Client: The target is acylphosphatase from Secundilactobacillus paracollinoides: MASQLISVVGRVQGVGFRWSTKRMADELNVTGWVKNERDGTVSVLAQADSETLATFVAGLKRSPSPYAVVDAVHVKPITAPVWHEFNITN

The starting nanobody, numbered sequentially rather than by an antibody scheme, is: QVKLEESGGGLVQAGGSLRLSCAASGSTSSIAFVGWFRQAPGKEREFVADIIVGFGITYYADSVKGRFTIYRDNYKNTVYLQMNSLKPEDTAVYYCNAISSVTLIDYWGQGTQVTVSS

Predicted complex (target, then binder):
């Protein structure tokens, strides 16, 4: 199990991105959270095995919402407390 | 390093069926999503269907749910789009697309024409 902090850049707020991200996370068994940031980006903490995390990141880049436009995805490995579900956070 | 080759397009009457194939070759081990997009003349390219490789999880555009089925043959490195109950509105060039989970690079096929006549 690994933890990654992911920053998603683009037209990603106000377009259903967080809800669609939660749906994909739940289907892939990714835990953590997704949050809108004040700078217009979306931040994601994602916890799963490394191959599942790589798939999840590809899904974010491809965009889980048809109304979002993802310009870039940045990934940083981190140490974080263990999450047992995937939450939308404000 | 990944090449996608679409096949199976053609002319079909409304209500008919067609199966598209997307064969992947090259360095395919990192491919995480394979899917189909389509573009009709004068319109923007739109999402049709996706499959997550290894997980078998699928997504569909609302306009094709219940009529189209995406599936993968693990042994042939090939993804299929079964299109049933075709409508003239389904007329478009259909493009296979894949994304690498390692590089996040998208790969596109050259497209295959689907034409549905009344």
């Amino acid at each position: 199990m690994a933890s990654q902090l992911i920053s998603v850049v683009g037209r990603v707020q106000g377009v259903g991105f967080r809800w669609s991200t939660k749906r994909m996370a739940d289907e892939l068994n990714v835990t953590g959270w997704v949050k809108n940031e004040r700078d217009g980006t979306v931040s994601v903490l994602a916890q799963a095995d490394s191959e599942t995390l790589a798939t999840f990141v590809a899904g974010l880049k491809r965009s889980p919402s048809p109304y979002a436009v993802v310009d870039a995805v940045h990934v940083k490995p981190i140490t974080a407390p263990v999450w047992h579900e995937f939450n939308i956070t404000n | 390093q990944v090449k996608l080759e679409e096949s199976g397009g053609g002319l079909v009457q409304a209500g008919g069926s067609l199966r598209l194939s997307c064969a992947a070759s090259g360095s395919t081990s990192s491919i995480a999503f394979v899917g189909w997009f389509r573009q009709a003349p004068g319109k923007e390219r739109e999402f049709v269907a996706d499959i997550i490789v290894g997980f078998g999880i699928t997504y569909y555009a609302d306009s094709v749910k219940g009529r189209f089925t995406i599936y993968r043959d693990n042994y042939k490195n090939t993804v299929y789009l079964q299109m049933n109950s075709l409508k003239p509105e389904d007329t478009a060039v259909y493009y296979c697309n894949a994304i690498s989970s390692v590089t996040l690079i998208d790969y596109w096929g050259q497209g295959t024409q689907v034409t549905v006549s009344s």

All structures and outcomes discussed here are computed, not measured. What do the binder changes Asn97Gln and Ser101Thr do?

Consultant: The design ranks far worse than the start. In the binder's CDR3 loop, Asn97 hydrogen-bonds to target Arg62, and Ser101 rests against target Ala54. A longer amide or an added branch may spoil that fit, but the variant has no reliable placement to inspect.

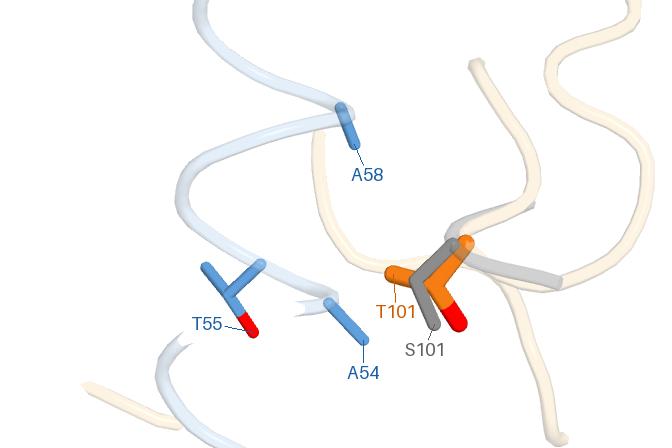
Ser101Thr beside target Ala54, Thr55 and Ala58, with the old side chain gray, the new one orange and target residues blue. In every panel, a dashed line is a polar contact in that particular model; the discussion ignores those that don't recur across predictions.

Client: What about Val102Ala with Asp106Glu?

Consultant: This ranks better and becomes the best design so far. Neither residue at binder position 102 touches the target steadily, and both acids at 106 only graze target Arg62, so the contacts don't explain the gain.

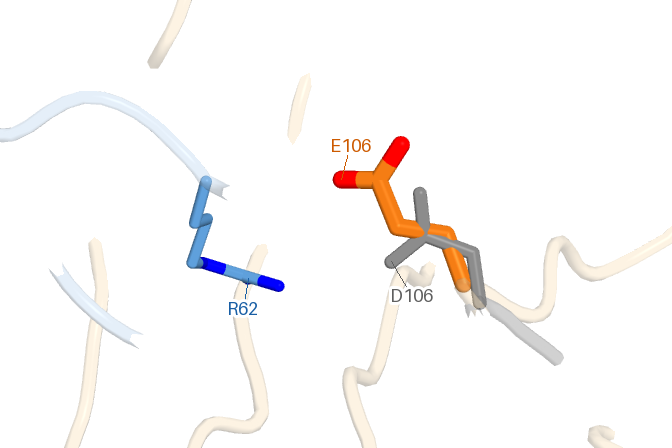
Asp106Glu beside target Arg62.

Client: From there, Ser100Asp and Ala102Glu?

Consultant: The pair is computed to be unfavorable. Ser100 brushes target Ala58, whereas neither new acid finds a lasting partner. Extra negative charge may disturb CDR3 while earning nothing at the interface.

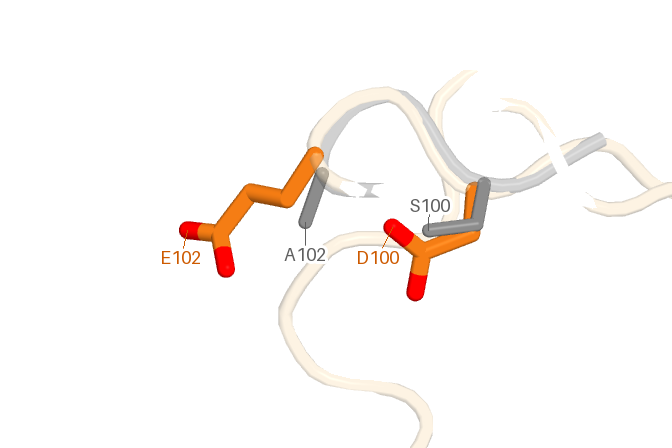
Ser100Asp and Ala102Glu, with no target residue near enough to draw.

Client: How do Tyr59Ile and Ile99Leu fare?

Consultant: They rank lower. Tyr59, in CDR2, lies against target Glu27 and hydrogen-bonds to it; isoleucine has no side-chain donor and loses the contact. In CDR3, Leu99 keeps isoleucine's contacts with target Ala58 and Arg62 but misses Lys61. Either loss could matter.

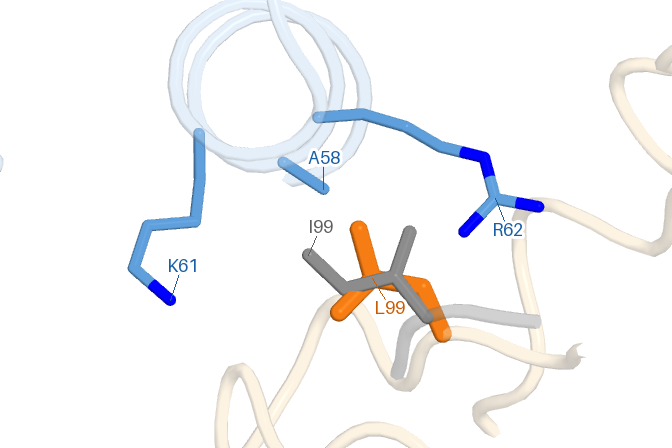
Ile99Leu with target Ala58, Lys61 and Arg62.

Client: And Gly35Arg with Tyr59Asn?

Consultant: That is predicted to be strongly deleterious, with no dependable bound structure. Gly35, in CDR1, just reaches target Arg62, so arginine may bring crowding and charge repulsion. Asn59 may also be too short to keep tyrosine's hydrogen bond to target Glu27.

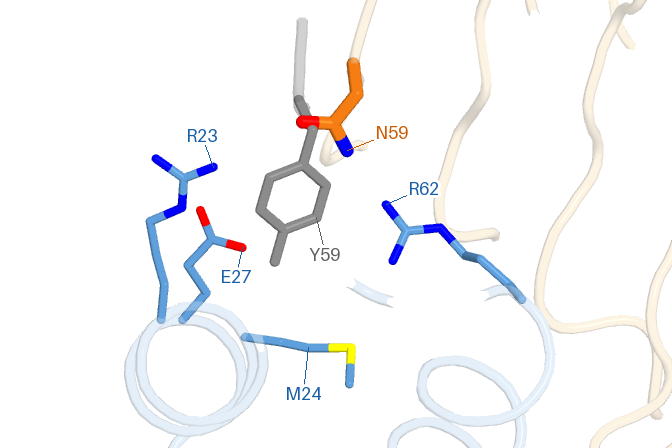
Tyr59Asn with target Arg23, Met24, Glu27 and Arg62.

Client: What happens with Val34Asp and Ser101Trp?

Consultant: The design ranks much lower, and its placement is uncertain. Val34, in CDR1, hardly meets target Arg62 and probably supports the nanobody's core, where a charge would be costly. Tryptophan may be too large for serine's spot against target Ala54.

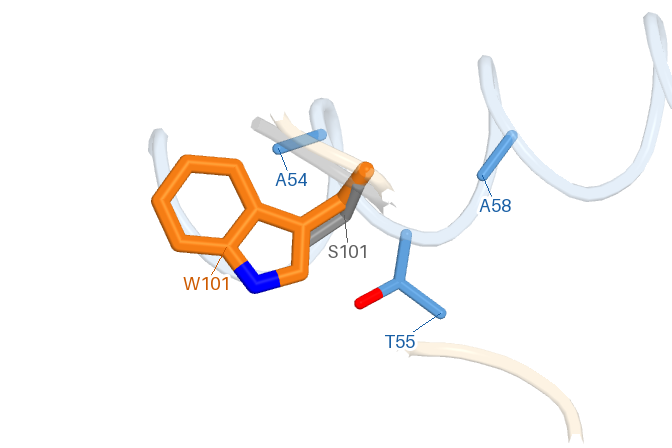
Ser101Trp near target Ala54, Thr55 and Ala58.

Client: What about Ser101Ala and Glu106Tyr?

Consultant: This is superior by the score, and both changes carry forward. Ala101 keeps serine's contact with target Ala54. Where Glu106 only skims target Arg62, Tyr106 lies along target Lys61 and Arg62 and hydrogen-bonds to their backbone. A ring suits the long hydrocarbon stems of those residues, making tyrosine the likelier contributor. Elsewhere, binder Ile57 gains target Leu28, while binder Ile99 loses target Arg62.

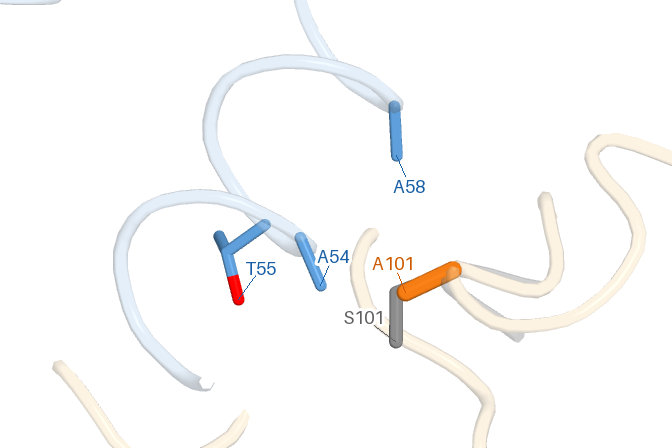
Ser101Ala near target Ala54, Thr55 and Ala58.

Client: How do Asp50Ala and Ile57Asn compare?

Consultant: They rank far worse, leaving no trustworthy model of the complex. Both sit in CDR2. Alanine cannot form Asp50's salt bridge with target Arg62, and asparagine puts a polar group where Ile57 leans on target Glu27 and Leu28. The two possible costs can't be separated.

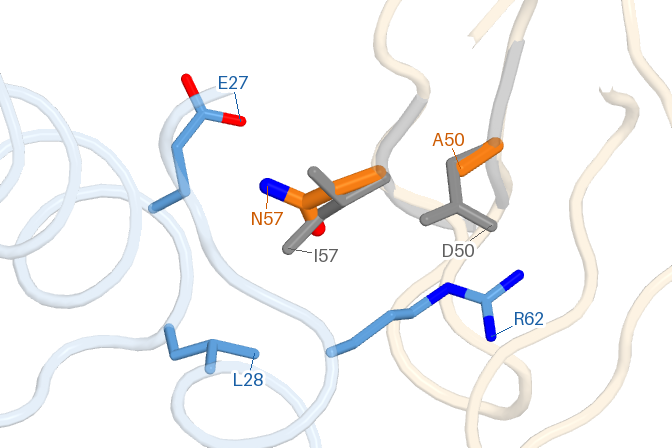
Asp50Ala and Ile57Asn laid onto the earlier design's pose, with target Glu27, Leu28 and Arg62.

Client: And Val34Trp with Ile52Tyr?

Consultant: These are computed to be highly unfavorable, and the binding geometry is unresolved. Ile52, in CDR2, makes a hydrophobic contact with target Leu28, where tyrosine may not fit. Val34 is only marginally in touch with target Arg62, so tryptophan might instead strain the binder's fold.

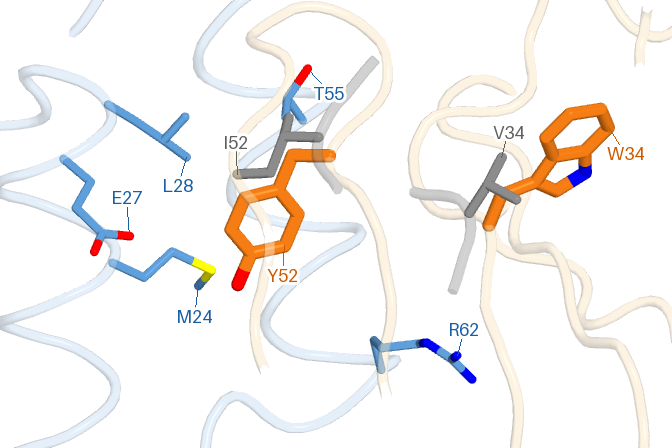
Ile52Tyr and Val34Trp with target Met24, Glu27, Leu28, Thr55 and Arg62.

Client: What do Leu104Arg and Tyr106Phe do?

Consultant: The design ranks far lower and cannot be placed reliably. Leu104, in CDR3, covers target Val57, Ala58 and Lys61, and its backbone hydrogen-bonds to that lysine. Arginine would put a positive charge on a largely nonpolar patch beside another positive charge. Phe106, meanwhile, lacks the hydroxyl that tyrosine can offer the target's backbone.

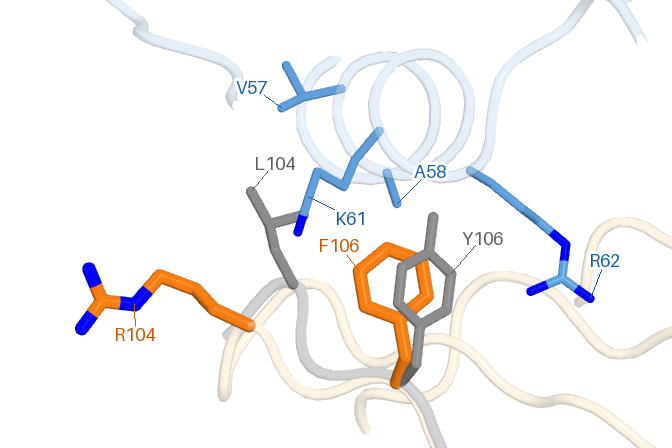
Leu104Arg and Tyr106Phe laid onto the earlier design's pose, with target Val57, Ala58, Lys61 and Arg62.

Client: What about Asn97Tyr with Leu104Asp?

Consultant: It is far inferior by the score, with no settled arrangement on the target. Tyrosine may be too bulky to preserve Asn97's hydrogen bonding to target Arg62. Aspartate could attract target Lys61, but gives up the hydrophobic surface that leucine presents to target Val57 and Ala58.

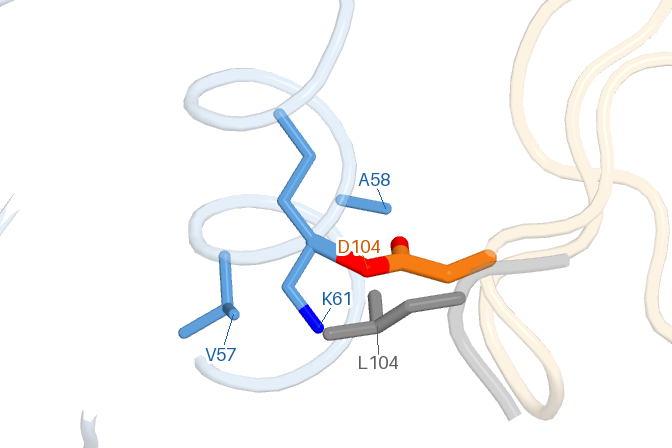
Leu104Asp with target Val57, Ala58 and Lys61.

Client: And Ile99Met with Leu104Ile?

Consultant: They rank much worse, and their new contacts can't be trusted. Binder Ile99 and Leu104 both meet target Ala58 and Lys61. Since the replacements are also hydrophobic, I infer that shape matters at one or both positions.

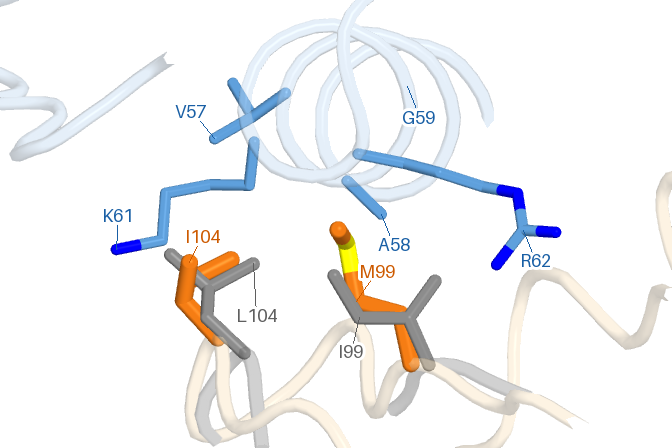
Leu104Ile and Ile99Met with target Val57, Ala58, Lys61 and Arg62.

Client: How do Phe33Met and Asp50Ala fare?

Consultant: The pair is predicted to be severely deleterious, and no convincing complex emerges. Phe33, in CDR1, spreads over target Ala58, Gly59 and Arg62, a surface that flexible methionine may cover poorly. Asp50's salt bridge to target Arg62 is also removed, so neither change can be singled out.

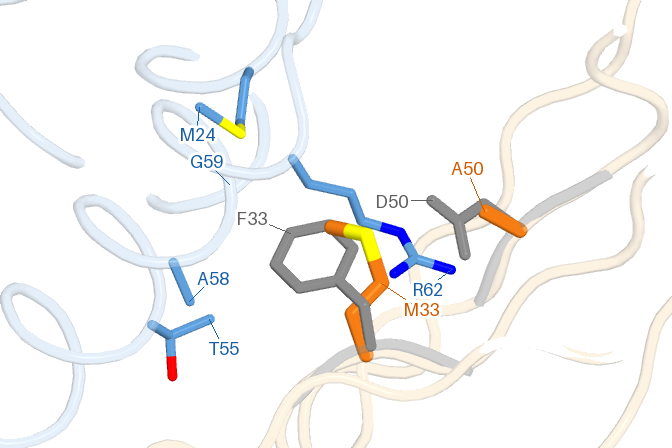
Phe33Met and Asp50Ala laid onto the earlier design's pose, with target Ala58, Gly59 and Arg62.

Client: What happens with Ala32Gly and Tyr106Ile?

Consultant: The design ranks lower. In CDR1, glycine loses Ala32's contact with target Thr55. Ile106 only brushes target Lys61, giving up tyrosine's packing and hydrogen bonds. Binder Ile99 regains target Arg62, but binder Asp50, Ile57 and Asn97 each lose some contact, suggesting a looser fit overall.

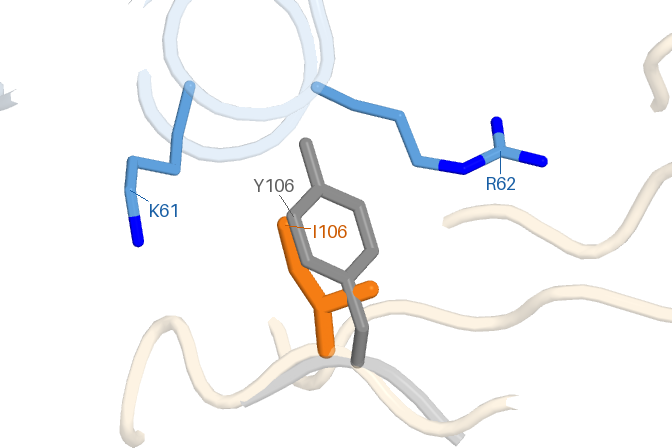
Tyr106Ile beside target Lys61 and Arg62.

Client: And Phe33Val with Leu104Ile?

Consultant: That ranks far worse, without a credible bound position. Valine probably cannot span target Ala58, Gly59 and Arg62 as the ring does. Isoleucine branches closer to the backbone than leucine and may sit awkwardly against target Val57, Ala58 and Lys61.

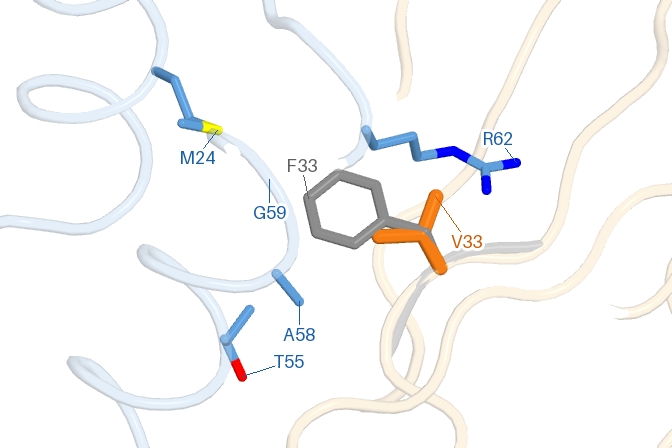
Phe33Val laid onto the earlier design's pose, with target Thr55, Ala58, Gly59 and Arg62.

Client: What about Ala101Ser and Ala102Val?

Consultant: They are predicted to be about neutral, so the best design so far keeps both alanines. Binder position 101 meets target Ala54 either way, and 102 has no steady partner. Both changes restore starting residues, which suggests that the earlier gains come mainly from position 106.

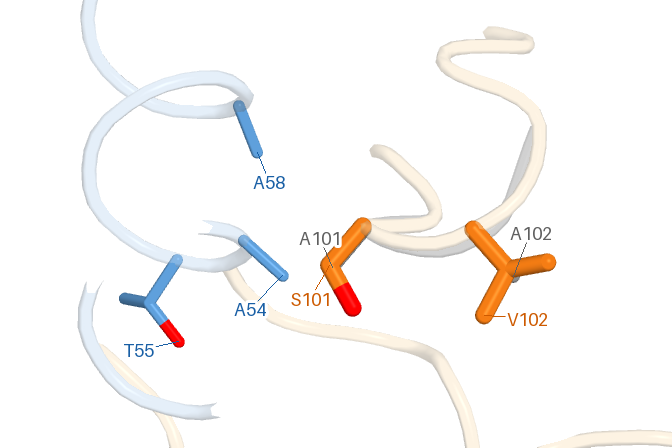
Ala101Ser and Ala102Val near target Ala54, Thr55 and Ala58.

Client: How do Tyr59His and Tyr106Glu compare?

Consultant: They rank higher, giving a new best design so far. In the design they modify, Tyr59 only grazes target Arg23, Met24 and Glu27, whereas His59 sits against Glu27 and hydrogen-bonds to it. Glu106 trades tyrosine's contacts for a faint touch on target Arg62. Binder Ile99 regains that arginine, binder Asn97 loses its backbone bond to it, and binder Ile57 loses target Leu28. Histidine's compact polar ring plausibly outweighs the losses, though its effect isn't isolated.

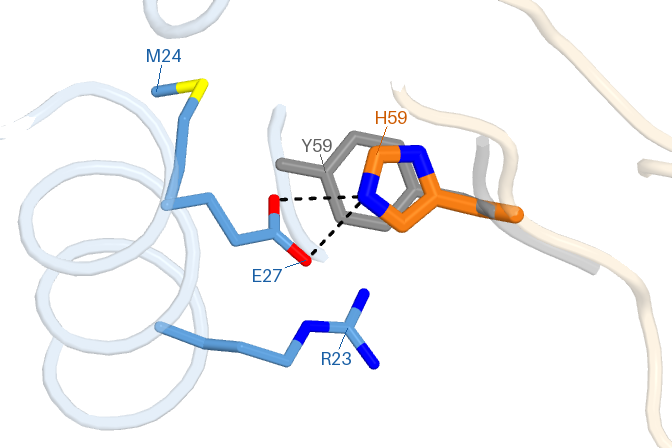
Tyr59His with target Arg23, Met24 and Glu27.

Client: And Phe33Leu with Ile57Val?

Consultant: The design is far inferior by the score. Leu33 keeps target Ala58, Gly59 and Arg62 but loses Thr55, while Val57 retains isoleucine's contact with target Glu27. Target Arg62 gains binder Phe37 and loses binder Ile99. These shifts look modest for so large a drop; losing the flat ring may matter most.

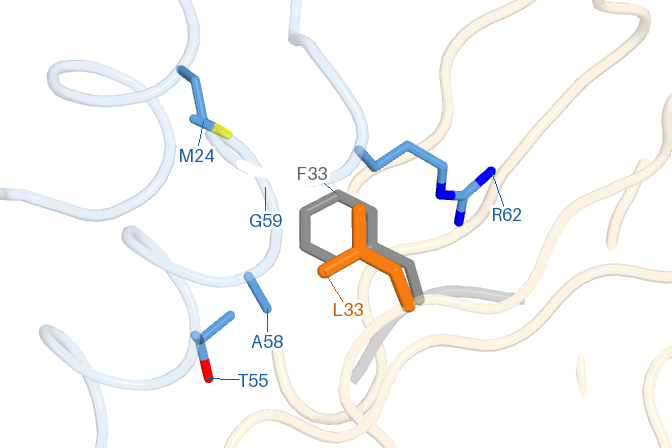
Phe33Leu with target Thr55, Ala58, Gly59 and Arg62.

Client: Which design is best overall?

Consultant: The one carrying Tyr59His, Ser101Ala, Val102Ala and Asp106Glu. It ranks far better than the start, and its interface is predicted with confidence: QVKLEESGGGLVQAGGSLRLSCAASGSTSSIAFVGWFRQAPGKEREFVADIIVGFGITHYADSVKGRFTIYRDNYKNTVYLQMNSLKPEDTAVYYCNAISAATLIEYWGQGTQVTVSS

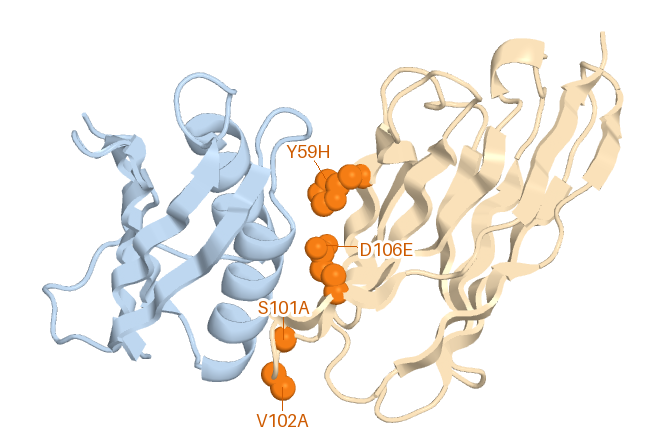
The final complex, with the target pale blue, the binder pale orange and side chains that differ from the start as orange spheres.

Client: What does this target want from a binder?

Consultant: The predictions favor close nonpolar packing against its helices, with polar partners for target Arg62 and Glu27. Binder Asp50 supplies a salt bridge to the arginine, Asn97 hydrogen-bonds to it, and His59 hydrogen-bonds to the glutamate.

For packing, they favor the binder's aromatic Phe33 over target Thr55, Ala58, Gly59 and Arg62, with binder Ile99 and Leu104 alongside at target Ala58 and Lys61. Binder Ile52 and Phe55 cover target Leu28, binder Ile57 meets target Glu27, and small residues at binder positions 32 and 101 fit target Thr55 and Ala54. Binder position 106 accommodates glutamate or tyrosine, and 102 alanine or valine.

The predictions discourage removing the salt bridge, replacing the ring at 33, reshaping or charging Leu104, putting bulk or charge at 34 and 35, and adding acids at 100 and 102. Because the changes come in pairs, these position-by-position preferences remain inferences.